# Mutations of a minibinder against a Didymosphaeriaceae polyketide cyclase/dehydrase

Target sequence: MATQSSILWPEHLLPGYTDNFVSNEVIAVNLTTQQIWELLADISRWNSYYKNCAQITEPDAGSYLKEGSVFKFSTFGFPPLTCTVMESVVPKQGTAGRLAWHSTTDDGLEVYHAWIVEELEKDRVRILTQEVQNGPVFKEWAREAPNKMLLGHQDWLDGLVQAARGQEVRRTNLESVNFPVRQLDSKKVE

Starting minibinder, 65 residues: MEEEYSIQEADATAENFEEFKKLIEERAREDGQEVVITASRDADDGDPPRYRYSIRVTPRRRRRR

A model of the two together, with the target as the first chain:
């Protein structure tokens, strides 16, 4: 019985004990971890499938995110964050792919964003993205229903999967995959 | 007939959700279905922390044409 991989958190940034935490996960079929990783680890590809992403500054050494790389990007129209890659492990047979970055600002905002890309079985891929955030703005976002960060990261996952399948990425902001809402069975009259 | 499906939502501790998640994922795997799982911090801060969870399983729709 295979155990799913878990994200490795810095001791001071444990989920549940930060101002905000979001987790988005998809289990997709008919894809390989390599198809996903080539789109995820290359920051130059992000704009083509994640529409909430802007103002990218690539690492000096190139667009592939390696441990120690420094890059910038913005989401939700905020100023760009300067991020340092803390993990970058290419997925291989028997080894989960991992990507994580950390960012802090002078005014005390701190985020840690991590990914797992792993094969559960042939042609069945697990993609997990989780982020913890500290700062007053993130504490306020944690009170929103639905959580805006959760919706944006679902757009990220949906775009990633669509791009991996060679599909055109549609408008997915806030209208993509259903987020945690109670819905009755969709027995339509039509 | 299987064009629609239910969304599962729970406010729970991580342990209770993990048990439910495993059940749903096993059924989805057997049917070749995809799964979408979300979790976010519950607005009510507790100790231990609480989370809002959701699991969505897509219908099997791949057909030959």
């Amino acid at each position: 019985m295979a155990t799913q991989s878990s994200i490795l958190w810095p001791e001071h940034l444990l989920p549940g004990y930060t101002d905000n935490f979001v987790s988005n996960e998809v289990i997709a079929v008919n894809l390989t971890t390599q198809q996903i990783w080539e789109l995820l680890a290359d920051i130059s590809r992000w704009n083509s499938y994640y529409k909430n992403c802007a103002q990218i500054t690539e690492p000096d050494a190139g667009s592939y995110l390696k441990e120690g790389s420094v890059f910038k990007f913005s989401t939700f129209g905020f100023p760009p964050l300067t991020c340092t890659v803390m993990e970058s492990v290419v997925p291989k047979q028997g080894t989960a792919g991992r990507l994580a970055w950390h960012s802090t600002t002078d005014d005390g905002l701190e985020v840690y964003h991590a990914w797992i890309v792993e094969e559960l079985e042939k042609d069945r891929v697990r993609i997990l993205t989780q982020e913890v955030q500290n700062g007053p703005v993130f504490k306020e976002w944690a009170r929103e229903a639905p959580n805006k960060m959760l919706l944006g990261h679902q757009d990220w996952l949906d775009g990633l999967v669509q791009a991996a399948r060679g599909q055109e990425v549609r408008r997915t902001n806030l209208e993509s995959v259903n987020f945690p809402v109670r819905q009755l069975d969709s027995k339509k009259v039509e | 007939m299987e064009e629609e499906y239910s969304i599962q939502e729970a406010d729970a501790t991580a342990e209770n959700f993990e048990e439910f998640k495993k059940l749903i994922e096993e059924r989805a795997r057997e049917d070749g279905q995809e799964v979408v799982i979300t979790a976010s911090r519950d607005a009510d801060d507790g100790d231990p922390p609480r989370y809002r969870y959701s699991i969505r399983v897509t219908p099997r729709r791949r057909r030959r044409r």

The site centred on an exposed target strand running from Asp19 to Val29. The binder's second strand paired with it, while the binder's helix lay near target Gln4, Glu121 and Arg124. Below, residues are the binder's unless assigned to the target. Every structure and effect reported here came from a model's prediction of the interface, not from measurement.

## Step 1

Combining p.Glu9Tyr and p.Glu25Asn scored far below the starting design, with no reliable pose. Glu9 had made no stable contact, but helical Glu25 had hydrogen-bonded to target Gln4 and rested against target Ile27, despite the like charge of target Glu25 nearby. The shorter asparagine may have fallen out of reach.

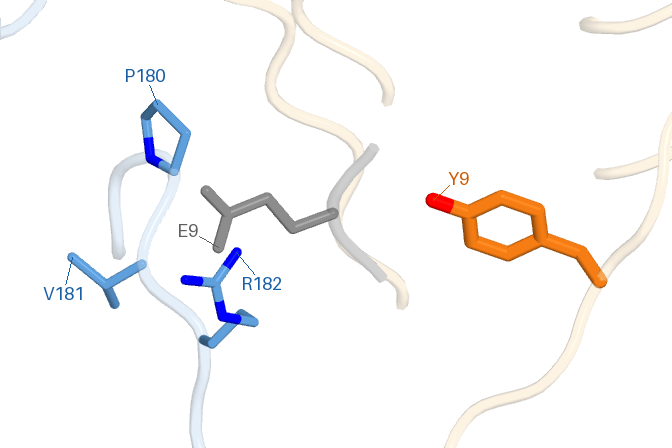
p.Glu9Tyr on the earlier pose near target Pro180 to Arg182, with the old side chain gray, the new orange and target residues blue. Dashes in these pictures mark polar contacts in a single prediction; a bond that most other predictions lack is treated as absent in the text.

## Step 2

With p.Glu34Val, p.Val35Tyr and p.Ser40Lys, the design ranked far lower and could not be placed confidently. Glu34 had formed a salt bridge with target Arg165, which valine cannot do. In the pairing strand, Val35 had sat against target Ile27, where tyrosine may be too bulky; Ser40 had only grazed the target.

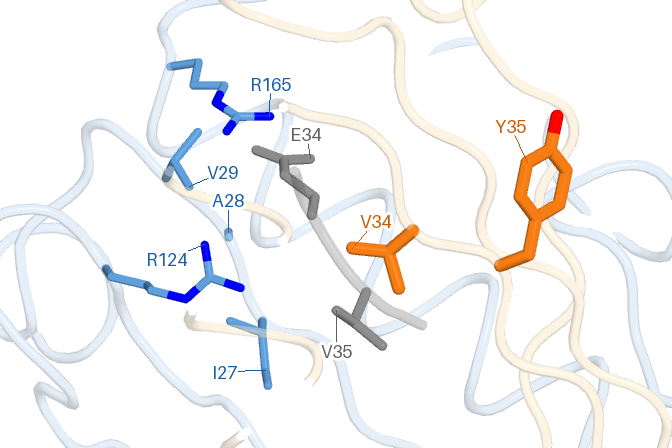
p.Val35Tyr and p.Glu34Val on the earlier pose, with target Ile27, Val29 and Arg165.

## Step 3

The pair p.Glu4Lys and p.Arg41Pro scored far below the start, leaving the pose unresolved. Glu4 had no lasting contact, whereas loop residue Arg41 had hydrogen-bonded to the backbones of target Thr18 and Phe21. Proline lacks both arginine's side-chain donors and a backbone NH, so it probably could not sustain those bonds.

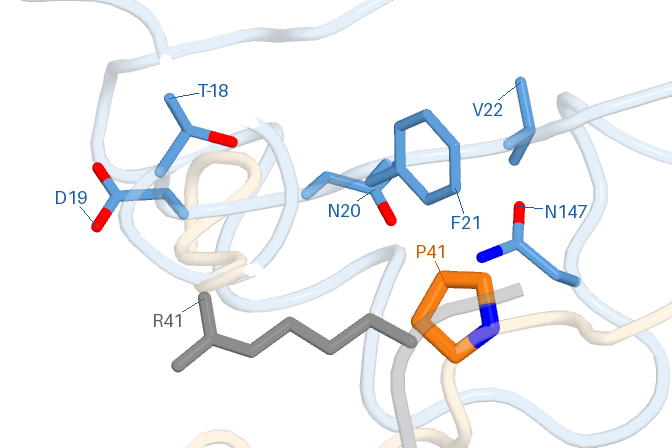
p.Arg41Pro on the earlier pose, beside target Thr18 and Phe21.

## Step 4

Mutations p.Val35Ala and p.Tyr53Phe ranked lower, and the binder adopted another pose. Ala35 kept neither the packing nor the backbone bond to target Ile27, perhaps because alanine is smaller and favors strands less. Position 53, previously out of contact in the third strand, only brushed target Leu150.

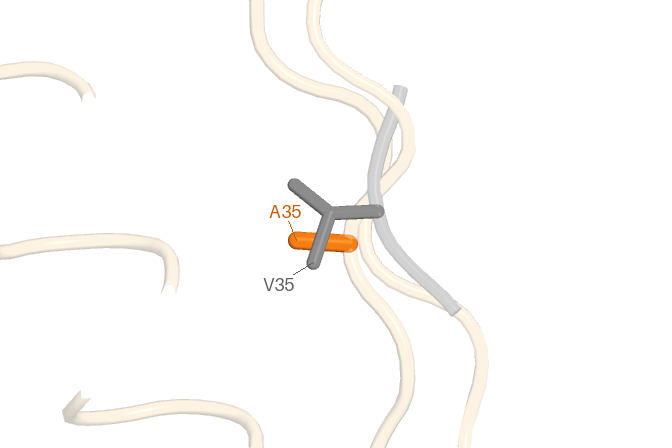
p.Val35Ala with the old binder laid onto the new pose, and no target residue close enough to draw.

## Step 5

The design carrying p.Glu4Asp and p.Val35Ile scored below the start. In a shifted pose, loop residue Asp4 reached target Ala28, Val29 and Arg165, originally Glu34's partners. Ile35 lost target Ile27, and Arg29 lost its salt bridge to target Glu121. The new contacts apparently did not compensate.

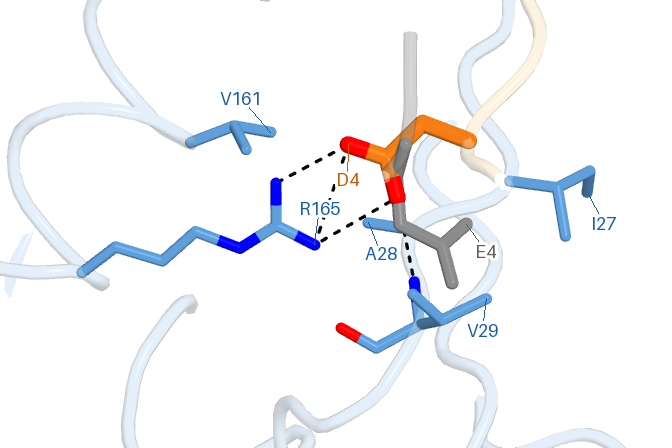
p.Glu4Asp with the old binder laid onto the new pose, near target Ala28, Val29 and Arg165.

## Step 6

Together, p.Glu4Leu, p.Gln33Gly and p.Val35Ala ranked far lower and yielded no dependable pose. Gln33 had bonded to target Arg124 through its backbone. Glycine retains those atoms but may have loosened the loop, just as the neighboring strand lost Val35's packing on target Ile27.

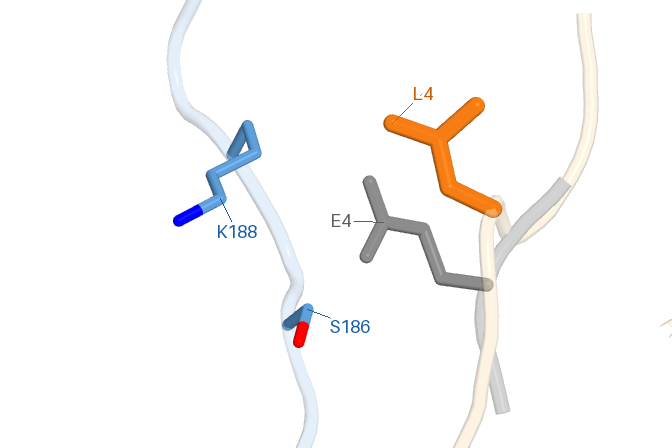
p.Glu4Leu on the earlier pose, near target Ser186 and Lys188.

## Step 7

Introducing p.Glu9Arg and p.Pro49Tyr scored far below the start, and placement became uncertain. Pro49 had rested on target Gly16 and Tyr17, and its rigid ring may have shaped its own loop. However, first-strand Glu9 had also been replaced in step 1, so it could matter despite lacking stable contacts.

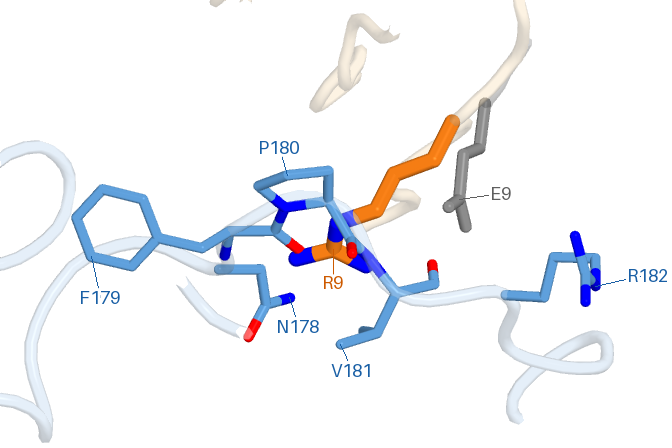
p.Glu9Arg on the earlier pose, beside target Asn178 to Arg182.

## Step 8

The combination of p.Arg29Ile, p.Thr38Val and p.Tyr51Ala ranked far lower, without a credible pose. It removed the helix's salt bridge to target Glu121 and the aromatic ring that covered target Gly16 and Phe21 from the third strand. Thr38, against target Leu150, kept its shape but lost its hydroxyl. Any of these could have contributed.

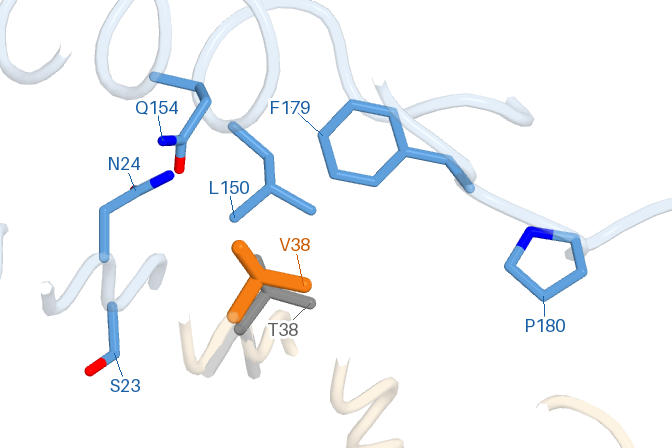
p.Thr38Val with target Asn24, Leu150 and Gln154.

## Step 9

Pairing p.Arg41Met with p.Ser54Trp scored far below the start. The binder docked differently, with neither new residue in stable contact. Third-strand Ser54 had merely skimmed target Phe179. Methionine, like proline earlier, cannot donate a side-chain hydrogen bond to the target backbone, a plausible shared cause.

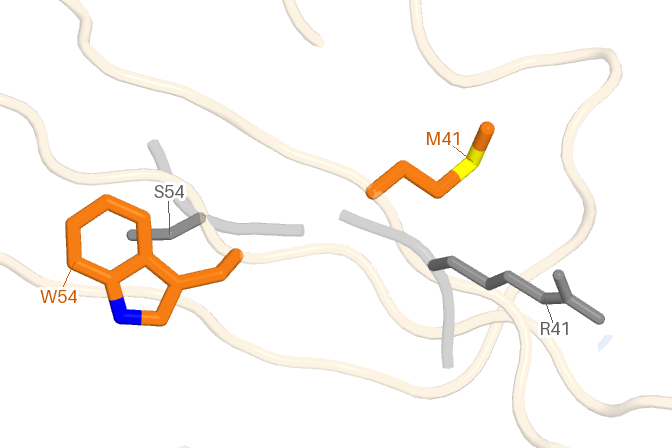
p.Arg41Met and p.Ser54Trp with the old binder laid onto the new pose, and no target residue within drawing range.

## Step 10

With p.Tyr5Glu, p.Ala39Ser and p.Thr58Leu, the design scored above the start and became the running best, carrying all three forward. Ser39 retained the backbone bond to target Ser23, and loop positions 5 and 58 stayed out of contact. A pose shift brought Arg61 against target Val29 and the like-charged Arg165. The mutated residues' own contacts did not explain the gain.

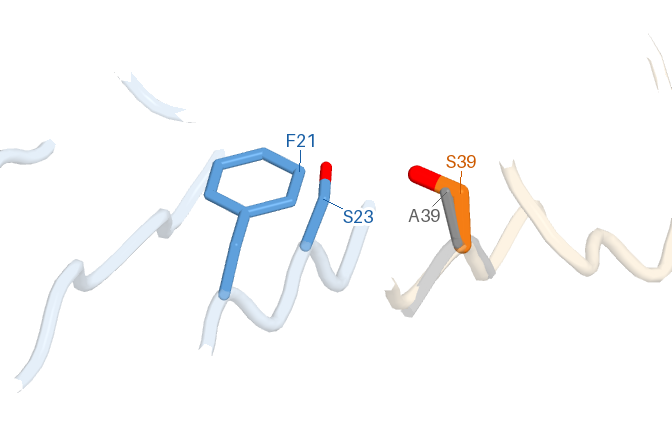
p.Ala39Ser beside target Phe21 and Ser23.

## Step 11

Adding p.Ala28Met, p.Gly32Met and p.Arg61Gln ranked far lower than the running best. Helical Met28 reached target Ile27, but the pose shifted, parting Glu25 from that residue and Arg29 from its packing on target Arg124. Gln61 lost target Val29 and Arg165, and Met32 made no stable contact. Bulk replacing two small, lightly touching residues may have displaced the helix.

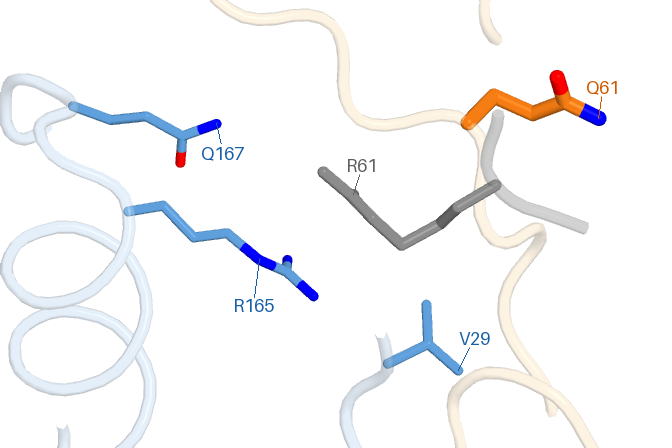
p.Arg61Gln with target Val29, Arg165 and Gln167.

## Step 12

Mutations p.Ala10Leu, p.Lys21Gln and p.Arg50Lys scored far below the running best, and no pose was trustworthy. Ala10 had only grazed target Val189, and Arg50 had no stable partner. Helical Lys21 had bonded to target Gln4 and formed a salt bridge with target Glu25. Neutral glutamine gave up that bridge, which may have outweighed any relief of repulsion from target Arg126.

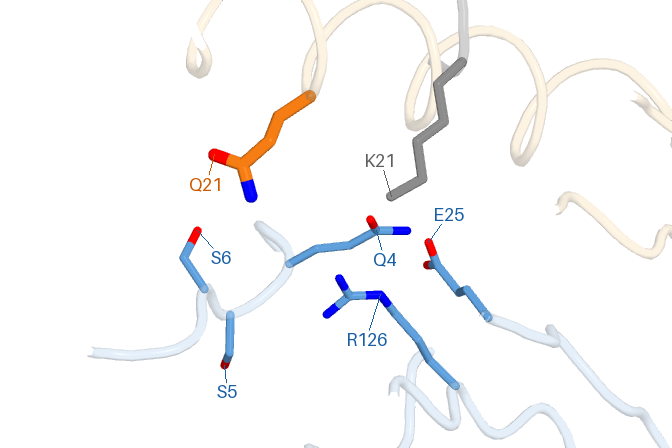
p.Lys21Gln on the earlier pose, with target Gln4, Glu25 and Arg126.

## Step 13

The design with p.Arg29Glu and p.Arg63Leu ranked lower. Glu29 formed a salt bridge with target Arg124 but now faced a like charge in target Glu121, seemingly an unfavorable trade. As the pose shifted, Gln33 lost its bond to target Arg124 and Arg61 left target Val29. Position 63 lost only a faint touch on target Asn30.

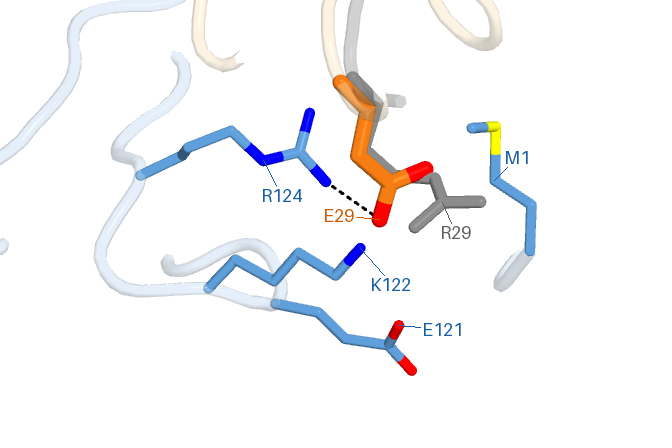
p.Arg29Glu among target Glu121, Lys122 and Arg124.

## Step 14

Combined, p.Glu34Met, p.Arg56Ile and p.Arg64Gln scored far below the running best and gave no convincing pose. Arg56 and Arg64 had made little or no contact. As in step 2, an uncharged residue at position 34 could provide neither the salt bridge to target Arg165 nor the hydrogen bond to target Val29's backbone, a likely cost.

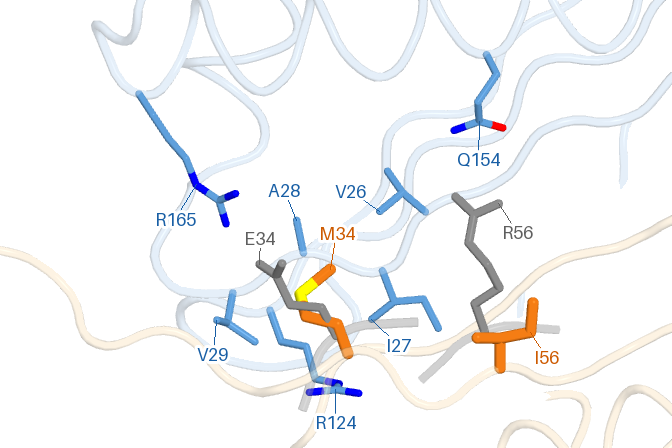
p.Glu34Met and p.Arg56Ile on the earlier pose, with target Val29, Gln154 and Arg165.

## Step 15

The pair p.Ser39Arg and p.Arg64Lys ranked about level with the running best and was not retained. Arg39 preserved the backbone bond to target Ser23, suggesting that the side chain mattered little, and Lys64 made no stable contact. In a shifted pose, Ala43 replaced Asp44 as a partner of target Arg143, and Arg61 left target Val29.

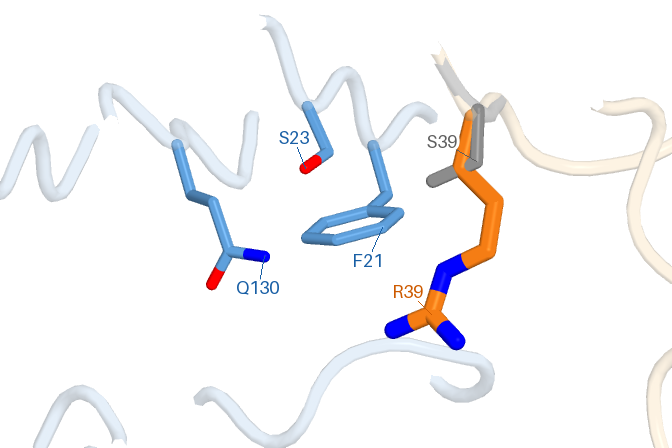
p.Ser39Arg beside target Phe21, Ser23 and Gln130.

## Step 16

With p.Phe20Leu, p.Ala28Thr and p.Ser40Asp, the design ranked far lower and settled in another pose. Helix position 20 moved from target Val189 to target Leu151, while Thr28 and Asp40 made only glancing contacts. Ser40 had lain by target Phe21 and Val22, a largely nonpolar patch that may disfavor a full charge, whether aspartate or the earlier lysine.

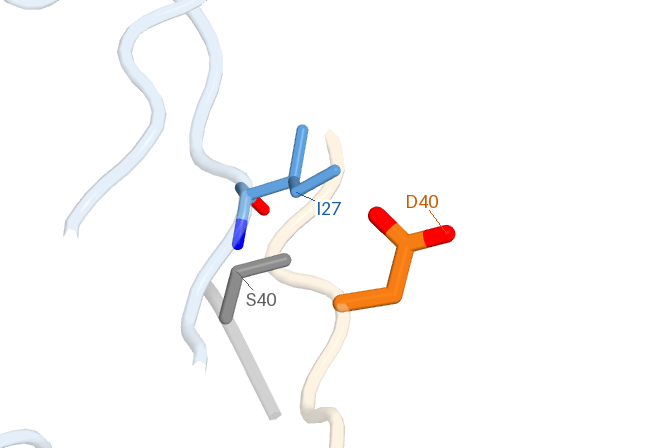
p.Ser40Asp with the old binder laid onto the new pose, near target Ile27.

## Step 17

Introducing p.Ile7Thr and p.Ser40His scored above the running best, and both were carried forward. Position 7 remained out of contact. His40 packed against target Val22 and Leu150, its usually neutral ring plausibly filling space that serine had left open, although it was not tested alone. Asp47 gained a hydrogen bond to target Tyr17 and Tyr51 one to target Pro15's backbone, while Asp44 lost its salt bridge to target Arg143.

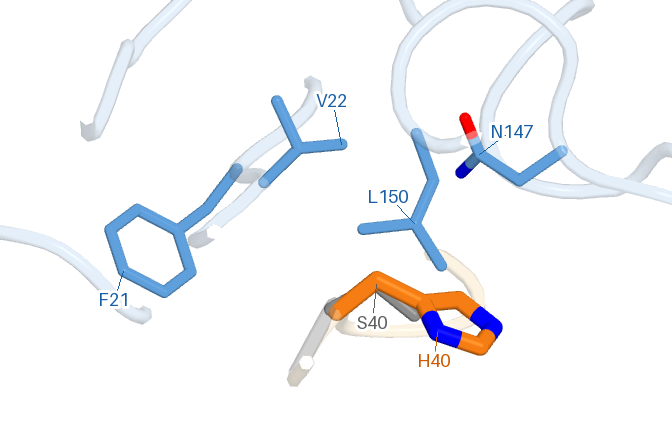
p.Ser40His with target Phe21, Val22, Asn147 and Leu150.

## Step 18

The combination of p.Arg29Asp and p.Arg62Leu scored far below the running best, with no reliable placement. Arg62 had no stable contact. Aspartate at position 29, like isoleucine and glutamate before it, could not form a salt bridge with target Glu121, and its short side chain probably also packed less well on target Arg124.

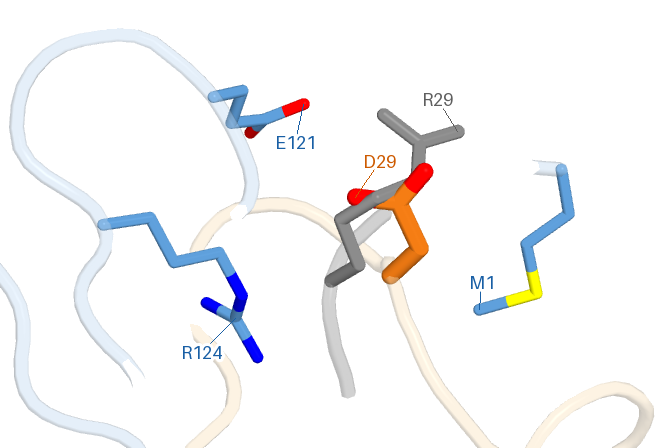
p.Arg29Asp on the earlier pose, near target Met1, Glu121 and Arg124.

## Final design and target preferences

The step 17 design was the overall best, ranking far higher than the start with a confidently predicted interface. It carried p.Tyr5Glu, p.Ile7Thr, p.Ala39Ser, p.Ser40His and p.Thr58Leu.

Final sequence: MEEEESTQEADATAENFEEFKKLIEERAREDGQEVVITSHRDADDGDPPRYRYSIRVLPRRRRRR

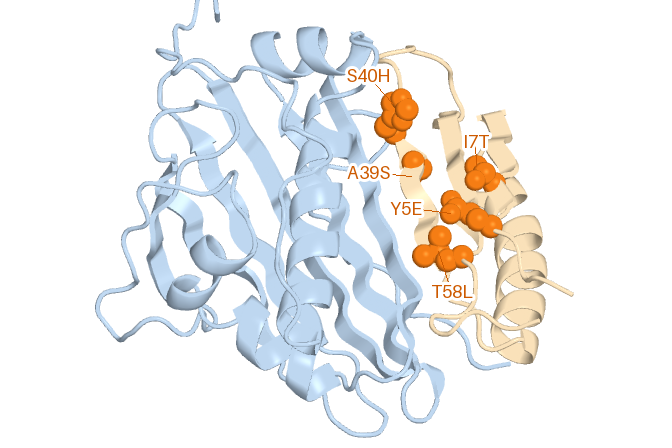
The final complex, with the target pale blue, the binder pale orange and side chains differing from the start as orange spheres.

Because mutations always came in groups, individual preferences remain inferences. The predictions favored a strand pairing binder positions 35, 37, 39 and 41 with target Ile27, Glu25, Ser23 and Phe21, respectively. Valine suited position 35, position 39 accepted alanine, serine or arginine, and histidine at 40 joined Thr38 against target Leu150.

Around this strand, the predictions favored complementary charges: Lys21 for target Glu25, Arg29 for target Glu121 and Glu34 for target Arg165. They also favored retaining Glu25 beside target Gln4, and Arg41, Pro49 and Tyr51 against the target loop around Gly16. The changes they argued against were neutralizing or reversing those charges, resizing Val35, replacing Arg41, placing a full charge at position 40 and enlarging Ala28 or Gly32.